# Reading a minibinder interface on dephospho-CoA kinase

This site asks a binder to handle two kinds of chemistry at once. On dephospho-CoA kinase from Lactobacillales, nonpolar side chains lie exposed along helices, interspersed with glutamines and charged residues, while an acidic loop runs beside a tryptophan nearby. A partner has to cover the greasy surface without stranding polar groups away from water.

The binder is a helical protein of 80 residues, and each candidate makes one edit to the best design so far. All the structures and binding effects here are computed, and none has been measured.

Target sequence: MKIVGLTGGIATGKSTISQYLLTKNIPVIDCDLIARQVVEKDTIGLQQLIAAFGEEILTDSKELNRAKLGNIIFNHQEKRQLVNQIVHPLIDVEMKKQIENYQLMNKQLVVLDIPLLFEENYQTWCDEVLVVYIPTKLQLTRLMQRNQLSQEEAKSRIHSQMPIDEKKLLANRVVDNSQSLEKTYQQVDKWLLENTL

Starting binder sequence: LRKVPFEELKEIYKKAFYEVAKEMGVDIGRIRELYKEYPPHEDKNLFSNLLYIAYRLLNEKEFNKFIAKAFAKIFKELSK

Predicted starting complex, target first:
């Protein structure tokens, strides 16, 4: 089974490509979804966060209050590191479980949808890495419009990650999402035909 | 929690894993076999491969118990 990383930058439209792959019956492992799932109600991940931060991080329904946890850790690097030390290993275990399940199903291809693929060094898990690319100027415009952010706020979020042009240089394959949706899908279709081996 | 060098952090996590595995009666020979597939030295999150080895050797109830015990040991060591 070929393991392919799918990544991009903020507002590059990576979800457009991941959703398109799902319509083509390609298995997609969504790292953001897994990150939420490992700390859902009654999970060991949530129990460990409660052990670290107390029950005050819960809603009345005993779910994680993400806003409250965010406020607790915002200005405390050590507390942010503690959250990451609990959550990241659990994400990785769940991703490995899902990869193994698709191998047992005899899938030829699985896509790991990972926003911070290079920043978190997930390229070592992948046989190939696809980067969804748009120019940085377009990235900024799209983020400001999508999230109703000031230019300063949008720049800050973009600068929290590896620059998209650097990710482009590290990619095995680049999917240009700066033009029409049809042109994006044509690139994905061409890539899929090359990977029907 | 105290800050420690990355190499000391690796040893704290590794020691916690082996202590809990021993307490729970996990077969060390099976752990060594799985090291060939999931080598800890390639693990960027220090504990991901070690936790995946425990996942492969334990049922869900035992795995959750393993996680709880291991994190308790790690956090106790980091609280010194």
């Amino acid at each position: 089974m070929k393991i392919v990383g799918l990544t991009g930058g903020i507002a590059t439209g990576k979800s457009t490509i991941s959703q398109y792959l799902l319509t083509k019956n390609i298995p997609v492992i969504d790292c953001d979804l897994i990150a939420r799932q490992v700390v859902e109600k009654d999970t060991i991940g949530l129990q460990q966060l409660i052990a670290a931060f107390g029950e005050e991080i819960l809603t009345d329904s005993k779910e994680l209050n993400r806003a409250k946890l965010g406020n607790i850790i915002f200005n405390h690097q050590e507390k942010r590191q503690l959250v990451n030390q609990i959550v990241h290993p659990l994400i990785d275990v769940e991703m490995k479980k899902q990869i193994e399940n698709y191998q047992l199903m005899n899938k030829q291809l699985v896509v790991l949808d990972i926003p911070l693929l290079f920043e978190e060094n997930y390229q070592t898990w992948c046989d190939e890495v696809l980067v969804v690319y748009i120019p940085t100027k377009l990235q900024l415009t799209r983020l400001m419009q999508r999230n109703q952010l000031s230019q300063e706020e949008a720049k800050s979020r973009i600068h929290s990650q590896m620059p998209i042009d650097e990710k482009k240089l590290l990619a095995n394959r680049v999917v240009d999402n700066s033009q029409s949706l049809e042109k994006t899908y044509q690139q994905v279709d061409k890539w899929l035909l090359e990977n029907t081996l | 929690l105290r800050k420690v060098p990355f190499e000391e952090l690796k040893e704290i996590y590794k020691k916690a894993f082996y202590e809990v595995a021993k307490e729970m009666g996990v077969d060390i020979g099976r752990i060594r076999e799985l090291y060939k597939e999931y080598p800890p030295h390639e693990d960027k999150n220090l504990f991901s491969n070690l936790l995946y080895i425990a996942y492969r050797l334990l049922n869900e109830k035992e795995f959750n118990k393993f996680i709880a015990k291991a994190f308790a040991k790690i956090f106790k060591e980091l609280s010194k």

## The binder's third and fourth helices

The first candidate is N64D. Binder Asn64, on the fourth helix, rests against target Ile44. The predicted binding call for N64D is essentially no change. Aspartate keeps the same contact, probably because it is nearly the same shape and the added charge can remain in water. Asn64 stays.

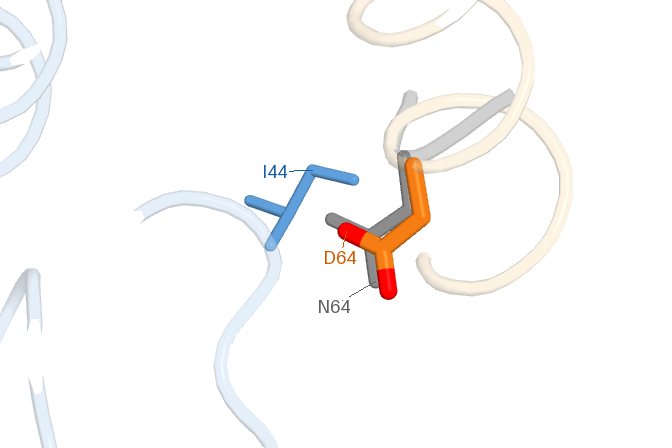
N64D beside target Ile44, with the old side chain in gray, the new one in orange and the target in blue. Here and below, any dashes link polar atoms that lie close in one sampled model; the description keeps to bonds found in a majority of the models.

R56P replaces an arginine in the binder's third helix that forms a salt bridge with target Glu100. Per the model, the edit probably lowers affinity sharply, and the binder can no longer be placed reliably on the target. Besides removing the charge, proline takes away a backbone hydrogen-bond donor, so a distorted helix is a likely cause. The starting design is retained.

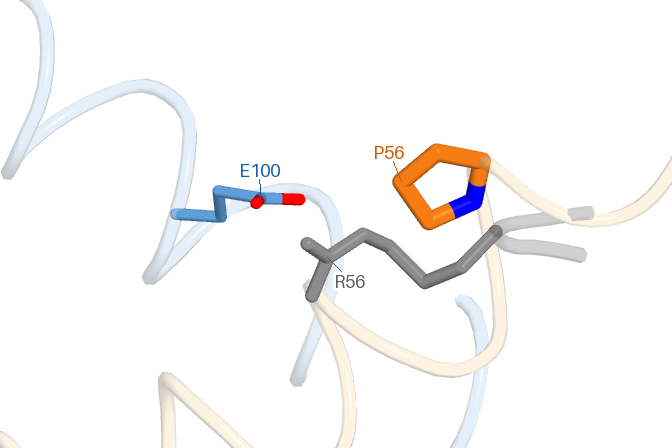
R56P and target Glu100, with the variant laid onto the earlier design's pose.

## The binder's loop and the start of the third helix

N45H changes a binder loop residue that only grazes target His88 and Asp92. The edit makes predicted binding much stronger, and this becomes the best design so far. His45 hydrogen-bonds to target Asp92 and to the backbone of Glu120 and Asn121, while lying against Tyr122 and Trp125. Imidazole seems suited to this mixed site because it offers polar nitrogens in a flat aromatic ring. Elsewhere, binder Ser48, Ile67 and Phe75 pick up target Pro89, Leu90 and Gln85, respectively, though binder Tyr52 leaves target Val93.

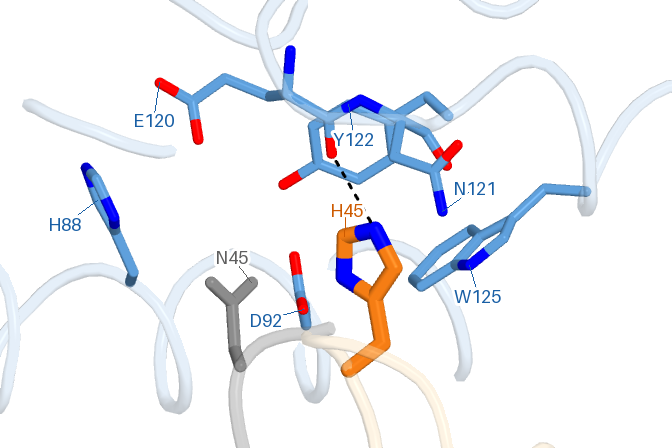
N45H among target His88, Asp92, Glu120, Asn121, Tyr122 and Trp125.

H45G removes the binder side chain that now spans target Asp92, the acidic loop and Trp125. Modelled binding is far down against the best design so far. Glycine holds no lasting contact with the target, and the helix contacts that arrived with histidine disappear too. Binder Lys44 reaches target Tyr122, but apparently cannot stand in for the ring. His45 stays.

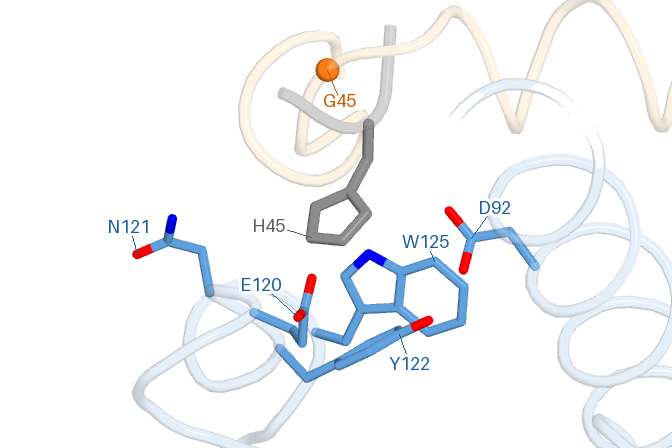
H45G with target Asp92, Glu120, Asn121, Tyr122 and Trp125.

S48Y enlarges a residue on the binder's third helix that sits against target Pro89 and hydrogen-bonds to Asp92. The computed call is a large loss of binding. Tyrosine touches target His88, Pro89 and Asp92, but the hydrogen bond is gone, and binder Ile67 parts from target Leu90. The helices probably approach too closely here for a ring, which also carries its hydroxyl much farther out. Serine is kept.

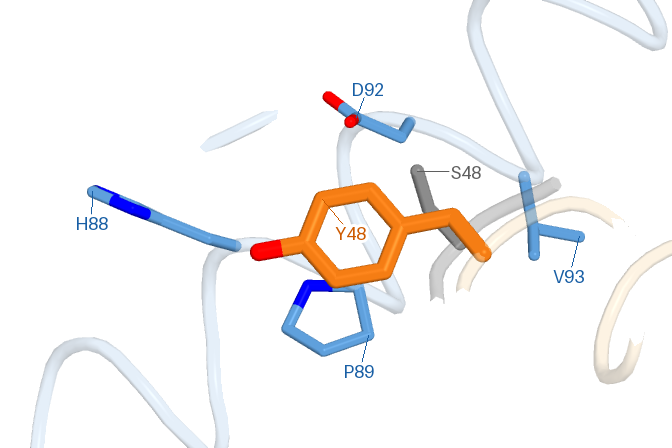
S48Y against target His88, Pro89, Asp92 and Val93.

Back in the binder's loop, D43P replaces an aspartate that merely brushes target Asn121 and Thr124. The model suggests that this lowers affinity. Proline finds no stable contact, and its neighbours rearrange: binder Lys44 trades target Asn121 for the Glu119 backbone, and binder His45 changes hydrogen-bond partners. Proline's restricted backbone may bend the loop into a less suitable shape, so a residue can matter while hardly touching the target. Asp43 remains.

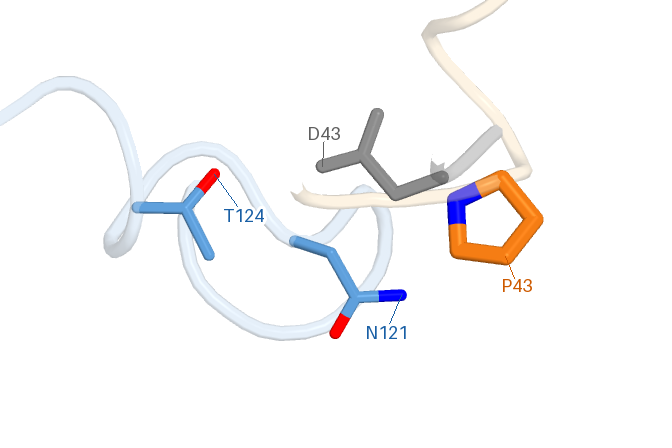
D43P near target Asn121 and Thr124.

## The target's nonpolar patch

I67N puts an amide on the binder's fourth helix, where isoleucine nestles against target Ile44 and Leu90. The edit is expected to make binding much weaker. No dependable bound arrangement emerges, so there are no new contacts to interpret. A reasonable inference is that asparagine pays to shed water and gets little back from these hydrocarbon neighbours. Ile67 is retained.

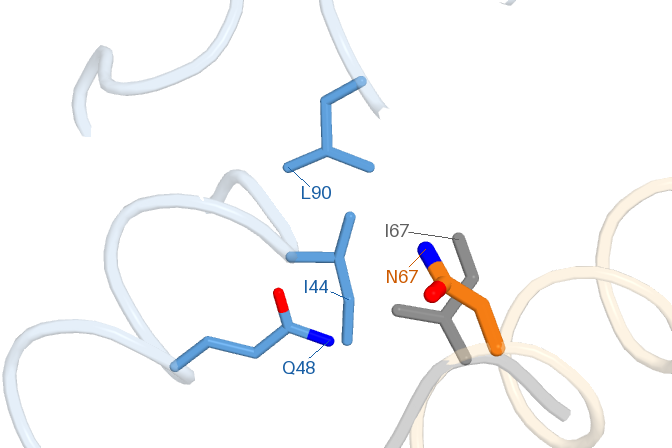
I67N with target Ile44, Gln48 and Leu90.

L51F alters a leucine on the binder's third helix that lies just within reach of target Pro89 and Val93. Predicted binding falls far below that of the best design so far. Phenylalanine does meet Pro89, but binder Ser48 loses that same partner, binder Lys44 leaves target Asn121, and the salt bridge to target Glu100 opens. Despite some added contacts elsewhere, the larger ring may act as a wedge that shifts the helix. Leu51 stays.

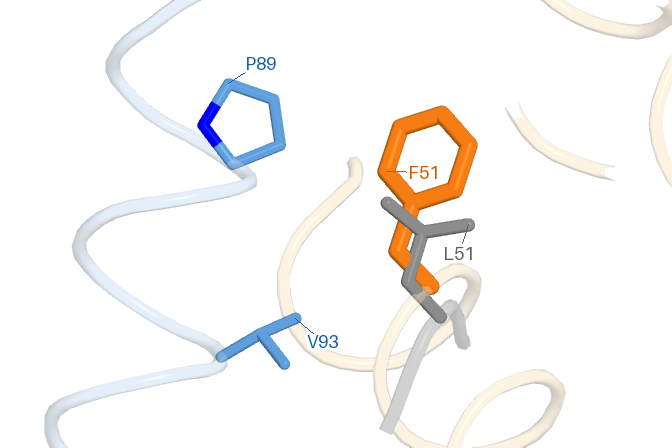
L51F facing target Pro89 and Val93.

## The binder's loop and the far end of the third helix

E42S shortens a binder loop glutamate that has no consistent partner on the target. The predicted binding call is a gain, and Ser42 joins His45 in the best design so far. Serine hydrogen-bonds to target Asn121, while binder His41 settles against target Thr124 and Trp125 and bonds to the Thr124 backbone. A small, neutral residue probably lets the loop approach this acidic region more easily. Binder His45 gives up its bonds to target Asp92 and the Asn121 backbone, as it did with D43P, so those particular bonds appear dispensable.

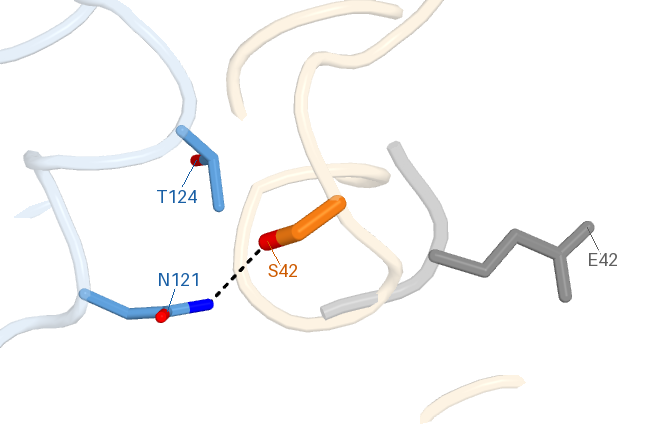
E42S near target Asn121 and Thr124, with the old binder laid onto the new pose.

Y55S takes away a ring on the binder's third helix that leans on target Lys97. Per the model, this probably does not alter affinity appreciably. Serine only skims target Val93 and Lys97, and binder Tyr52 loses a contact it had regained with Val93. The tyrosine's contact with a flexible lysine may simply be worth little. With no advantage from the edit, Tyr55 stays.

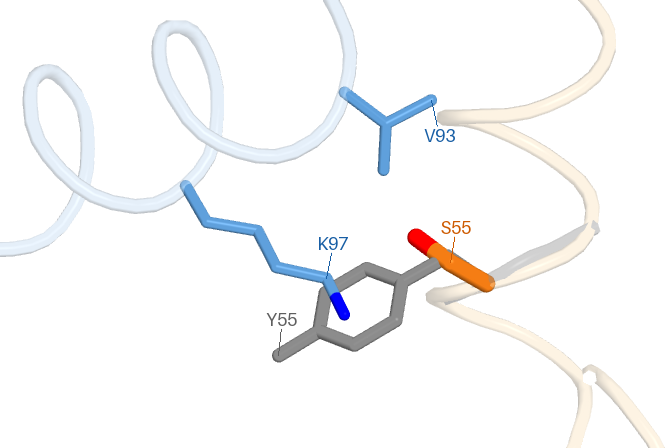
Y55S beside target Val93 and Lys97.

H45V puts a branched, nonpolar side chain in the binder's loop. His45 at this stage lies against target Asn121 and Trp125 and hydrogen-bonds to Trp125 and the Glu120 backbone. The edit makes computed binding much weaker. Valine scarcely reaches target Asp92, and binder His41 and Ser42 lose their hydrogen bonds to the target as well. Taken with glycine, this suggests that histidine's reach and polarity organize the surrounding loop. His45 is kept.

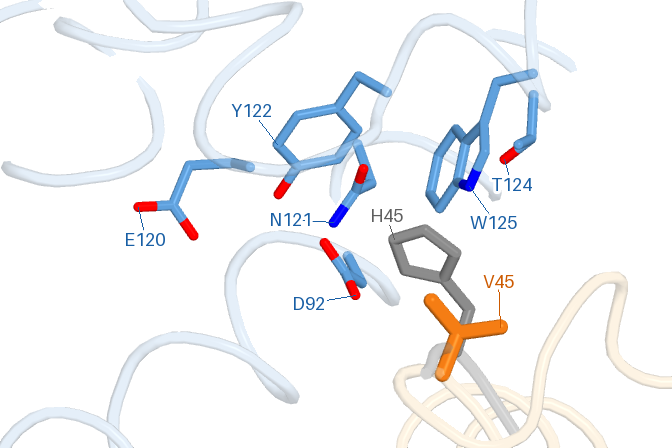
H45V among target Asp92, Glu120, Asn121, Tyr122, Thr124 and Trp125.

H41I replaces the binder histidine that covers target Thr124 and Trp125 and bonds to the Thr124 backbone. Modelled binding is down relative to the best design so far. Isoleucine still touches both residues, but its side chain cannot hydrogen-bond, and the bonds from binder Ser42 to target Asn121 and from binder His45 to target Glu120 also go. Covering this surface seems insufficient without the polar contacts that hold the loop in register. His41 remains.

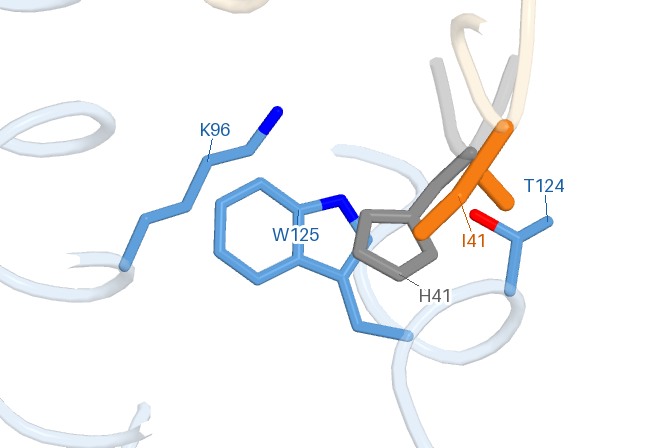
H41I with target Lys96, Thr124 and Trp125.

## Polar residues around the patch

A68N lengthens an alanine on the binder's fourth helix that makes only glancing contact with target Ile44 and Gln48. The computed call is no real change in binding. Asparagine hydrogen-bonds to Gln48, while binder Ile67 and Phe75 slip off target Leu90 and Gln85, respectively. The new bond may do little more than replace one with water, or the lost packing may offset it. The edit is not carried forward.

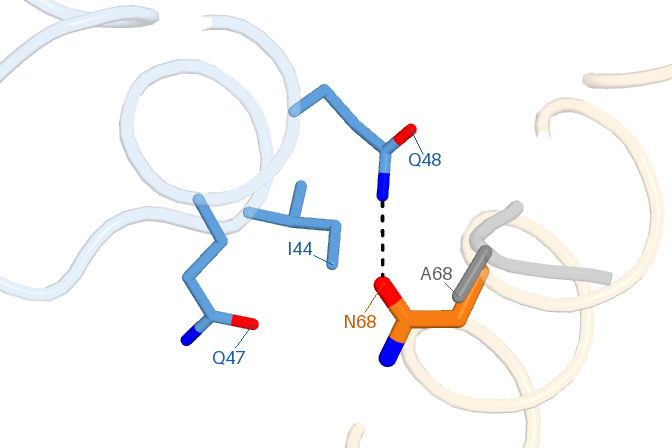
A68N near target Ile44, Gln47 and Gln48.

Y13F removes the hydroxyl from a tyrosine on the binder's first helix, at the fringe of target Gln85. According to the model, affinity probably stays about the same. Binder Phe13, Leu9 and Phe71 now meet Gln85, and binder Leu1 reaches target Glu78, while binder Phe75 leaves Gln85 and binder Ile67 leaves target Leu90. This looks like a redistribution of contacts with no net benefit, and Tyr13 is retained.

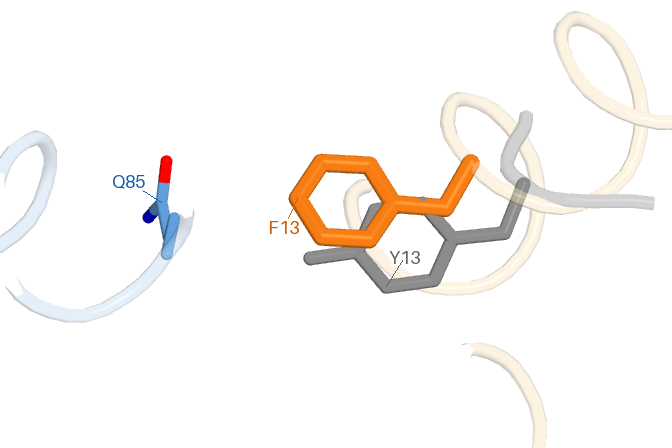
Y13F beside target Gln85.

N49Y introduces a ring on the binder's third helix. Asn49 hydrogen-bonds to target Lys96 in the starting design, but by now only grazes it. The edit makes predicted binding weaker. Tyrosine engages Lys96 no better, while binder Ser42 loses its bond to target Asn121, and binder Lys44 shifts to Asn121, abandoning a salt bridge with target Glu120. The bulk probably disturbs the adjacent loop. Asn49 stays.

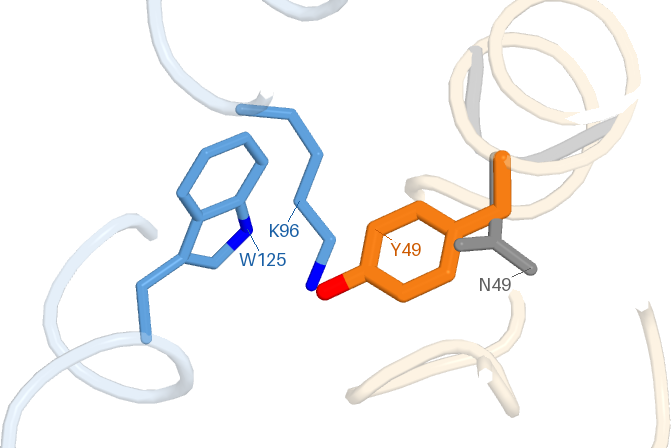
N49Y with target Lys96 and Trp125.

R56L exchanges the binder arginine paired with target Glu100 for an uncharged residue that sits comfortably in helices. Expected binding is about level with the best design so far, although leucine makes no persistent target contact and binder Tyr52 comes off target Val93. The salt bridge therefore seems to contribute little, which supports backbone disruption as the explanation for R56P. Arg56 is kept.

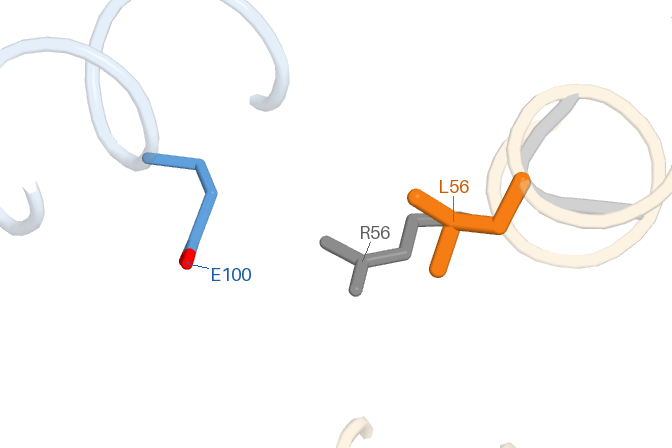
R56L opposite target Glu100.

## The fourth helix against target Ile44

N64D is now made in the design carrying Ser42 and His45, where binder Asn64 still adjoins target Ile44. The predicted binding call is again no appreciable change. Aspartate preserves the contact, suggesting that this position is indifferent to amide or acid with either version of the loop. Asn64 remains.

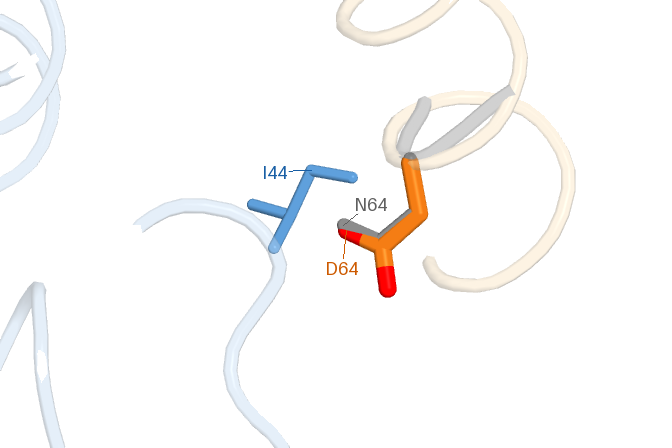
N64D next to target Ile44.

I67N is also made in this background, with binder Ile67 seated against target Ile44 and Leu90. Per the model, it probably lowers affinity a great deal. This time the complex can be interpreted: Asn67 touches Ile44 and its backbone hydrogen-bonds to target Gln48, but it misses Leu90, and binder Phe75 lifts away from target Gln85 and Ile86. Both asparagine candidates point to a need for nonpolar bulk to seat this helix. Ile67 stays.

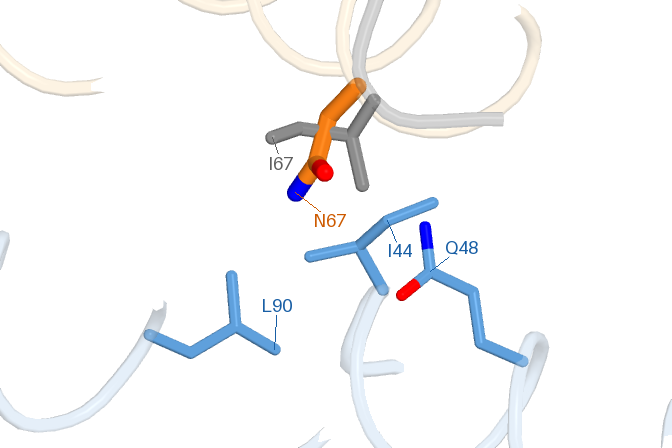
I67N among target Ile44, Gln48 and Leu90.

## The whole interface

The best design overall is E42S/N45H. It is predicted to bind far better than the start, with a confidently modelled interface.

Final binder sequence: LRKVPFEELKEIYKKAFYEVAKEMGVDIGRIRELYKEYPPHSDKHLFSNLLYIAYRLLNEKEFNKFIAKAFAKIFKELSK

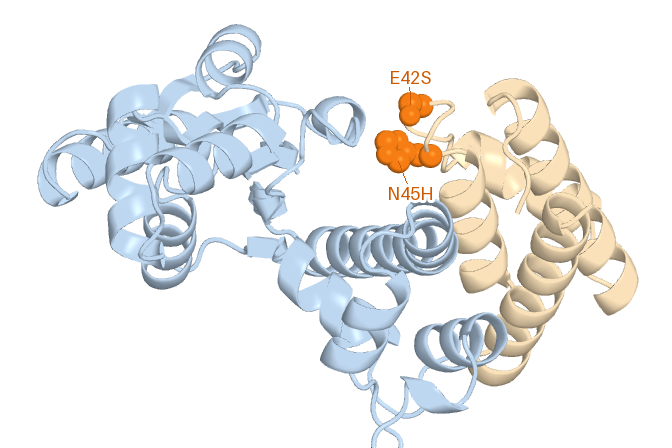
The final complex, with the target in pale blue, the binder in pale orange and the side chains changed by E42S/N45H as orange spheres.

The predictions favor a binder loop that brings polar rings to the target's stretch from Glu120 to Trp125. Histidine at binder position 45 matters most there, and neither glycine nor valine substitutes for it. Histidine is also preferred to isoleucine at 41, and a small, neutral hydrogen-bonding residue to glutamate at 42.

On the binder's helices, they favor a short hydroxyl side chain at 48 for target Asp92, leucine over phenylalanine at 51, and an aliphatic side chain at 67 for target Ile44 and Leu90. Binder Phe47, Tyr52, Phe71 and Phe75 cover more of the target's helical surface, although no edit tests their contribution. Binder positions 13, 55, 56, 64 and 68 each tolerate a substitution, and adding a hydrogen bond or removing a salt bridge among them hardly moves predicted binding.

The edits to avoid, by these predictions, are proline at binder positions 43 and 56, aromatic bulk at 48, 49 and 51, and a polar amide at 67. The favored binder keeps its helices close against the nonpolar patch and leaves its loop room to make hydrogen bonds around target Trp125.